# Shaping a nanobody for an Immunity protein 35 domain

One asparagine stands out at this site: it sits in a target loop and hydrogen-bonds to the backbone of the starting nanobody's CDR3. The target is an Immunity protein 35 domain-containing protein from an Armatimonadota bacterium, possibly just one domain of it.

Target sequence: MDETSPAVVGPVFRVTVPVTEKAAYDAVAEYLAHRTQHMELVIHQKPEFGLWIYYYQSAKYLRTHDISWALAGNGPILLDVTTGEAFLTGTAEPPAHYIAAYIRSRASKNGAVLGTDTMLGK

Starting nanobody: QVQLQESGGGLVQAGGSLRLSCAASGTIFNILGMGWYRQAPGKEREFVATISKDGSTKYADSVKGRFTISRDNAKNTVYLQMNSLKPEDTAVYYCAVFKEDAGHPLFIQVYWGQGTQVTVSS

The predicted pose of the binder on its target:
Amino acid sequence: MDETSPAVVGPVFRVTVPVTEKAAYDAVAEYLAHRTQHMELVIHQKPEFGLWIYYYQSAKYLRTHDISWALAGNGPILLDVTTGEAFLTGTAEPPAHYIAAYIRSRASKNGAVLGTDTMLGK
Amino acid sequence: QVQLQESGGGLVQAGGSLRLSCAASGTIFNILGMGWYRQAPGKEREFVATISKDGSTKYADSVKGRFTISRDNAKNTVYLQMNSLKPEDTAVYYCAVFKEDAGHPLFIQVYWGQGTQVTVSS
């Protein structure tokens, strides 16, 4: 793997802001259908700190527990609800590693500076 | 924390054979399976073969009948016997280990080796 690769990859697509759950899910499902050549998937959304996180897996693997049907490298998709941008996570670490790295990067760029200005304006 | 050490790559004439090995060490419980992937220059990493903990195997169509995956459970080692090699088999071959993730039931952790070069000359 390239040592200079970012913690997440993307954006790989964008959803129009303000983001709705339906628009986000449909965009994620469409993106994943393309990447998996229309494999039947189970997709689970989990919200965290201005992100909607989409975990996914082969439906056949989940029904059968046969690893030969499982998706490998199936890191979740991160959708930033404030920008509508979606990112891929890596697979070398647990998803929590990539999620935390994204949140820290976004906070240093947007939240920490804006929060400081807001506090000073009070 | 799984460390993977591949070996057995090299230069071989078309029609020849190679046997790749990959030994897993570290935190090696809860392994669901092991496998081989490959990446040719300018292409994305692609699936070659997997073997599940119960011994079930799966192969990419392009290698069926020529490649055989096997495992030595006592050594936590997976092998790829590659026969009837073709120039299009030229790639870096990566070993992968698939583990259950405690954090989310849909995510499967994948650990990668550093890769071993296989070059098939005409």
């Amino acid at each position: 793997m390239d040592e200079t690769s970012p913690a997440v990859v993307g954006p790989v697509f964008r959803v129009t802001v303000p983001v709705t759950e339906k628009a986000a899910y449909d965009a994620v499902a469409e993106y994943l259908a393309h990447r998996t050549q229309h494999m039947e998937l189970v997709i689970h959304q989990k919200p965290e700190f201005g992100l909607w996180i989409y975990y996914y897996q082969s439906a056949k693997y989940l029904r059968t527990h046969d690893i030969s049907w499982a998706l490998a490298g199936n890191g979740p998709i991160l959708l930033d609800v404030t920008t509508g941008e979606a990112f891929l996570t890596g697979t070398a670490e647990p998803p929590a590693h990539y999620i935390a790295a994204y949140i820290r990067s976004r906070a240093s760029k947007n939240g920490a500076v804006l929060g400081t200005d807001t506090m000073l304006g009070k | 924390q799984v460390q993977l050490q591949e070996s057995g790559g090299g230069l071989v004439q078309a029609g020849g054979s190679l046997r790749l090995s990959c030994a897993a060490s570290g935190t090696i419980f809860n392994i669901l399976g092991m496998g081989w992937y490959r990446q040719a220059p300018g292409k994305e990493r692609e699936f070659v073969a997997t073997i599940s903990k119960d011994g079930s195997t799966k192969y990419a169509d392009s290698v069926k009948g020529r490649f055989t995956i096997s495992r030595d459970n006592a050594k936590n080692t997976v092998y790829l016997q590659m026969n009837s090699l073709k120039p299009e088999d030229t790639a870096v071959y990566y070993c992968a280990v698939f583990k259950e993730d405690a954090g989310h039931p849909l995510f499967i952790q994948v650990y990668w080796g550093q890769g071993t070069q296989v070059t098939v000359s005409s």

Every structure and outcome here is a computed prediction, plausible but untested by experiment. Numbering runs sequentially along each chain, without an antibody scheme. Edited residues always belong to the nanobody, and the residues they touch belong to the target. Each trial builds on the working design, meaning the best so far.

## CDR3 along the target's Ala72–Asn74 loop

The first trial is Thr50Asn/Ser52Thr/Ile108Asp. In CDR2, Thr50 grazes the target's Ser68, and Ser52 brushes Asp66 and Ile67. In CDR3, Ile108 leans on Tyr61 and bonds through its backbone to Asn74. Versus the starting design, this variant is predicted to bind far worse, and it is dropped. No reliable pose emerges. A carboxylate in a hydrophobic spot is a plausible cause, though the CDR2 edits may contribute.

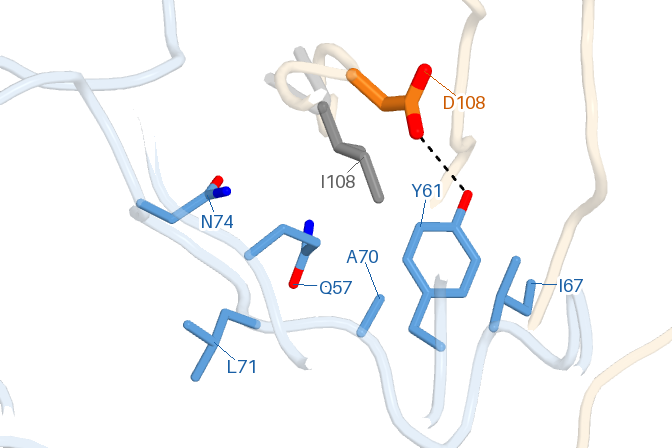
Ile108Asp near target Tyr61, Ile67 and Asn74, with the old side chain gray, the new one orange and target residues blue. Dashes in these pictures mark polar contacts in a single prediction; a bond that most other predictions lack is treated as absent in the text.

Next is Ala102Pro/Val110Thr, both in CDR3. Ala102 has no lasting contact, while Val110 rests on the target's Ala72. All told, the variant is expected to bind more weakly and is set aside. Thr110 trades the Ala72 contact for a backbone-to-backbone hydrogen bond with Thr91, and the nanobody's His104 picks up target Pro95. The lost packing may outweigh those gains, or Pro102, which stays off the target, may constrain the loop awkwardly.

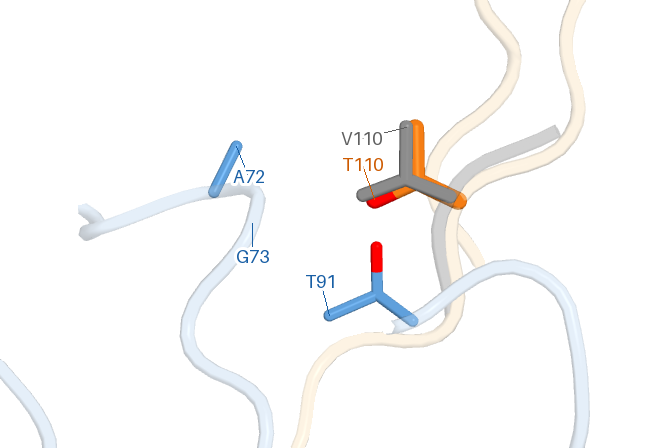
Val110Thr beside target Ala72, Gly73 and Thr91.

Glu100Arg/Val110Arg replaces the same valine on Ala72, along with a CDR3 glutamate that has no regular partner. The takeaway is that predicted binding improves, making this the working design. Arg110 still lies against Ala72, as arginine's aliphatic stem allows, and Arg100 finds no steady partner. The contacts don't explain the gain, though added positive charge might suit a site that includes the acidic Glu3, Asp66 and Glu93.

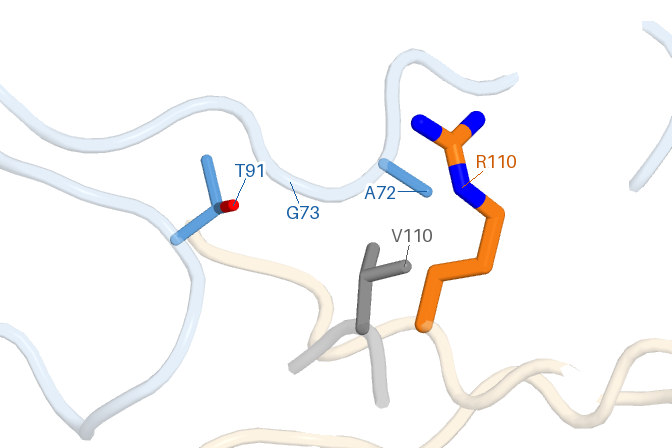
Val110Arg with target Ala72, Gly73 and Thr91.

Then comes Ser52Asn/Ala102Gly/Ile108Val. Ser52 now hydrogen-bonds to the backbone of target Ile67, and Ala102 remains free. Ile108 touches Tyr61 and Ala72, with its backbone bonded to Gly73 and Asn74. Compared with the working design, the variant binds better in the model, and all three edits carry forward. Asn52 keeps the Ile67 bond and adds contact with Asp66, while Gly102 stays clear. Val108 gives up Tyr61 but retains the rest. The extra CDR2 contact or an easier CDR3 fit could be responsible.

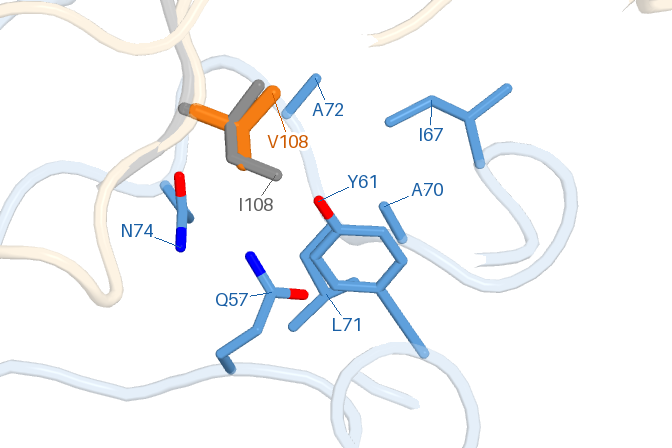
Ile108Val among target Tyr61, Ala72 and Asn74.

## The surface from Ile67 to Pro95

Phe98Ser/Phe107Glu/Arg110Asn changes three CDR3 residues. Phe98 covers the target's Ile67 and Ala72, Phe107 lies across Gly73, Asn74, Gly75 and Pro95, and Arg110 meets Ala72. Overall, this variant is predicted to bind much more weakly and is discarded. The model cannot place it with confidence. Removing so much nonpolar surface while adding negative charge probably costs too much, but no single edit can be blamed.

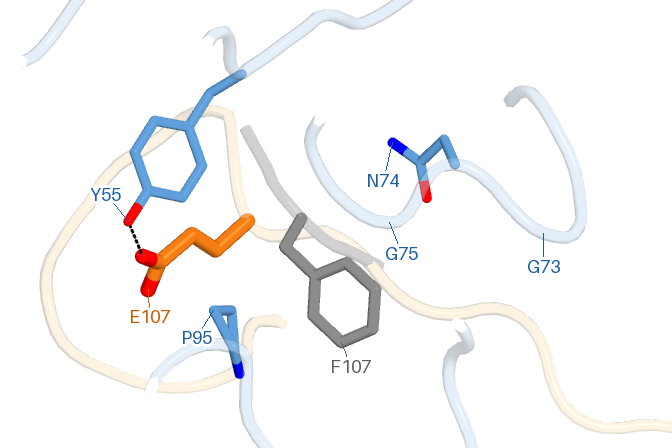
Phe107Glu facing target Gly73, Asn74, Gly75 and Pro95.

In Leu32Phe/Asp101Val, the CDR1 leucine sits on target Ile67 and the CDR3 aspartate just reaches Pro94. The upshot is that modelled binding deteriorates, so neither edit stays. Phe32 keeps Ile67 and Val101 settles on Pro94. The nanobody's Lys58 gains contact with Asp66, and its Arg100 bonds to Tyr61. However, Asn52 loses its hold on both Asp66 and Ile67, which suggests that the bulkier ring may nudge CDR2 out of place.

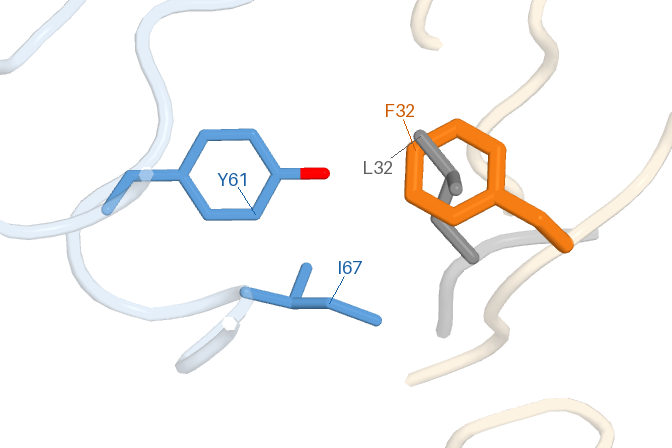
Leu32Phe next to target Tyr61 and Ile67.

Gly33Ser/Val108Pro alters a CDR1 glycine that skims target Ile67, plus the valine that touches Ala72 and bonds to Gly73 and Asn74. Against the working design, predicted binding is far worse, and the pair is rejected. There is no dependable pose. Proline lacks a backbone NH and restricts the chain, so it likely disrupts the pairing with the target loop. Ser33 could also crowd Ile67.

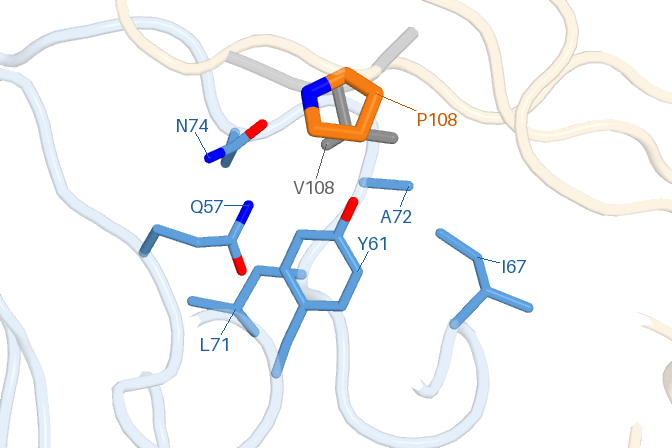
Val108Pro laid onto the earlier design's pose, near target Tyr61, Ala72 and Asn74.

## The Tyr55–Gln57 strand and the CDR2 edge

Leu106Tyr/Phe107Asn edits neighboring CDR3 positions. Leu106 nestles against target Tyr55, Tyr56, Gln57 and Leu62, with backbone bonds to Gln57 and Asn74. Phe107 spans Gly73 to Gly75 and Pro95. On balance, the variant is expected to bind about as strongly, so the working design stands. Tyr106 preserves leucine's contacts and extends to Val42 and His44. Asn107 keeps Pro95 and bonds to the Asn74 backbone, while the nanobody's Leu32 loses Ile67. Gains and losses may cancel, but a ring appears to fit at 106.

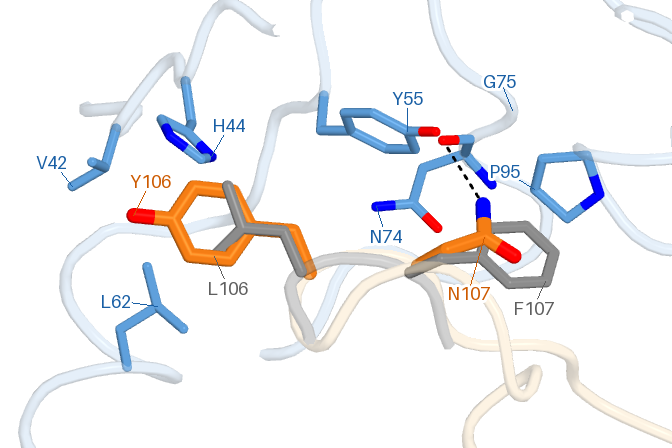
Leu106Tyr/Phe107Asn with target Val42, His44, Tyr55, Leu62, Asn74 and Pro95.

Asn52Ile/Gln109Tyr/Arg110Trp follows. Asn52 engages the target's Asp66 and Ile67, Gln109 in CDR3 bonds to the Thr91 backbone, and Arg110 rests on Ala72. The result is a steep fall in predicted binding, and nothing is kept. No convincing pose is found. Isoleucine cannot supply asparagine's side-chain hydrogen bond, and adjacent aromatics may be too bulky beside the target loop. Either could matter.

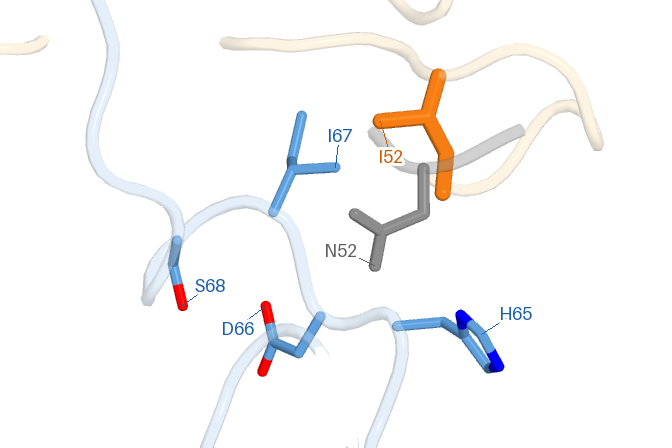
Asn52Ile beside target His65, Asp66, Ile67 and Ser68.

Asn52Thr/Leu106Arg/Arg110Val again replaces the residues on Asp66–Ile67 and Ala72, this time with the leucine on the Tyr55 strand. Relative to the working design, it is modelled to bind far worse and is abandoned. Its placement is uncertain. Val110 was compatible with the starting pose, so suspicion falls more on Arg106, which would put a charge into a largely nonpolar pocket. Thr52 may contribute too, since both variants containing it lose a reliable pose.

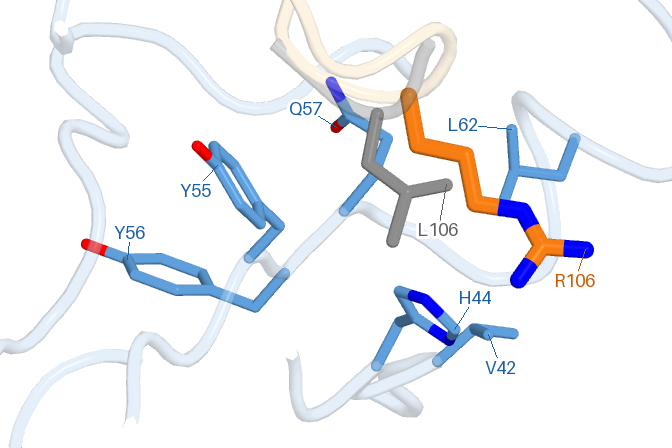
Leu106Arg near target His44, Tyr55, Tyr56, Gln57 and Leu62.

## The Thr91–Pro95 patch and surrounding nanobody loops

Gly103Met/Phe107Thr pairs a CDR3 glycine that has no stable contact with the phenylalanine on target Gly73 to Gly75 and Pro95. Taken together, the edits are predicted to strengthen binding, and they join the working design. Met103 lies against Thr91 and Pro94. Thr107 only brushes Tyr55, Asn74 and Thr91, and the nanobody's His104 loses its hydrogen bond and packing with target His44. Methionine's new nonpolar contact is the likeliest benefit, perhaps helped by the room threonine leaves.

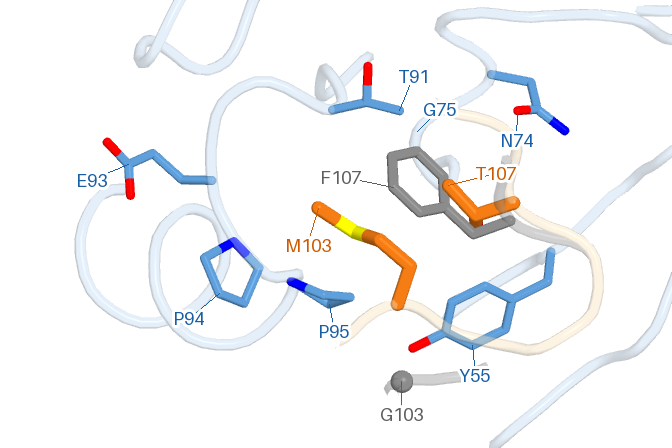
Gly103Met/Phe107Thr around target Tyr55, Asn74, Thr91, Pro94 and Pro95.

Ser56Thr/Pro105Arg changes a CDR2 and a CDR3 residue, neither in steady contact with the target. The bottom line is that predicted binding holds about steady, and the edits are not adopted. Neither replacement finds a partner, so positive charge does not seem to help just anywhere.

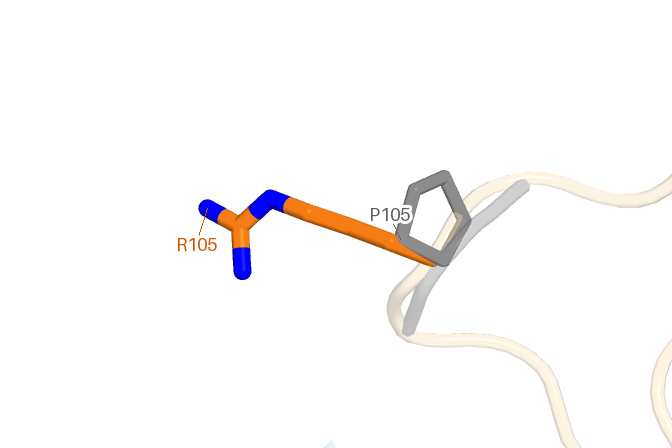
Pro105Arg, with no target residue close enough to draw.

Phe29Ser/Ser56Thr combines that CDR2 edit with one in CDR1, where Phe29 also stays off the target. Versus the working design, it is expected to bind about equally well and is not retained. Both new residues remain outside the interface, which probably explains the indifference.

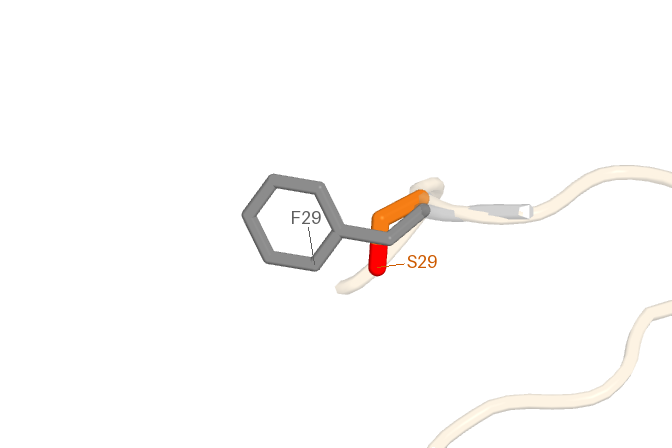
Phe29Ser, with no target residue in drawing range.

Phe29Ser/Lys53Arg repeats the CDR1 edit alongside a CDR2 lysine that has no persistent contact. All told, the variant binds much the same in the model, leaving the working design in place. Neither new side chain engages the target, and arginine preserves lysine's charge.

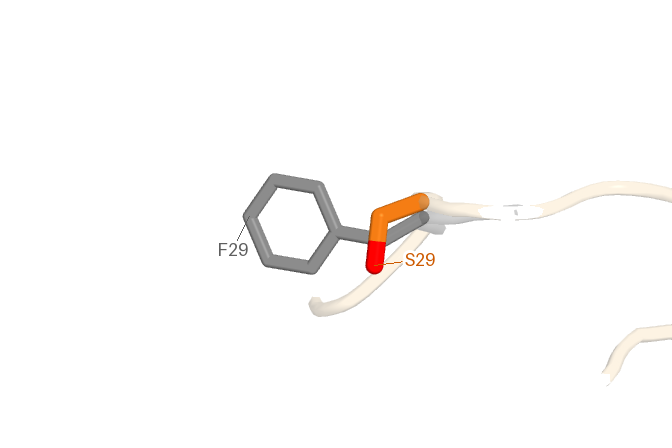
Phe29Ser, again with no target residue near enough to show.

Met103Asp/Thr107His replaces the methionine on target Thr91 and Pro94 and the threonine that grazes Tyr55, Asn74 and Thr91. Here, predicted binding declines, and the edits are left behind. Asp103 makes no lasting contact, while His107 meets Asn74 and Pro95. The nanobody's His104 regains target His44, and its Leu106 reaches Val42. These gains apparently cannot offset losing methionine's packing, and aspartate may also be repelled by Glu93.

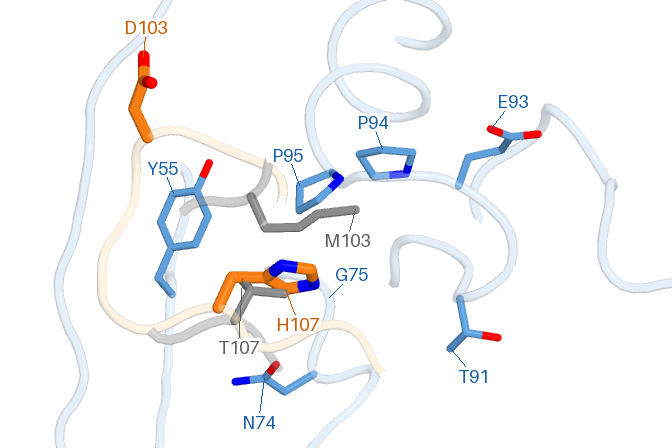
Met103Asp/Thr107His near target Asn74, Thr91, Glu93, Pro94 and Pro95.

## What this target wants from a binder

The best design overall carries Ser52Asn/Glu100Arg/Ala102Gly/Gly103Met/Phe107Thr/Ile108Val/Val110Arg. It is predicted to bind far better than the start, with a confidently modelled interface in which Arg110 also forms a salt bridge to target Glu3.

Final nanobody: QVQLQESGGGLVQAGGSLRLSCAASGTIFNILGMGWYRQAPGKEREFVATINKDGSTKYADSVKGRFTISRDNAKNTVYLQMNSLKPEDTAVYYCAVFKRDGMHPLTVQRYWGQGTQVTVSS

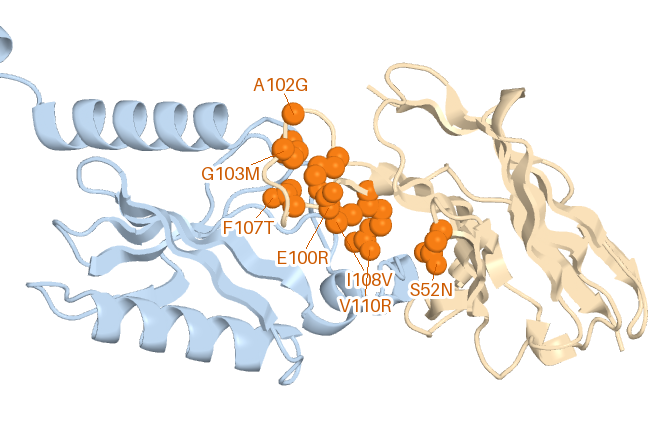
The whole final complex, with the target pale blue, the nanobody pale orange and side chains that differ from the start as orange spheres.

The predictions favor a CDR3 whose backbone bonds to the target's Gln57, Gly73 and Asn74. Nanobody position 106 suits leucine, or possibly tyrosine, against the Tyr55 strand and Leu62, with His104 alongside on Tyr55. Position 108 suits a compact hydrophobe such as valine. Methionine at 103 covers Thr91 and Pro94, in combination with a small threonine at 107, and arginine at 110 offers both a stem for Ala72 and a charge for Glu3.

Around target Ile67, the favored arrangement has the nanobody's Leu32, Thr50 and Phe98 supplying packing, with Asn52 hydrogen-bonding to the target backbone. Its Lys58 and framework Phe47 rest on target Ser68. The substitutions tried at 29, 53, 56 and 105 make little predicted difference.

The models argue against acidic residues at 103, 107 or 108, arginine at 106, proline at 108, beta-branched residues at 52, and added aromatic bulk at 32, 109 or 110. Each was tried only alongside other edits, so these warnings remain inferences.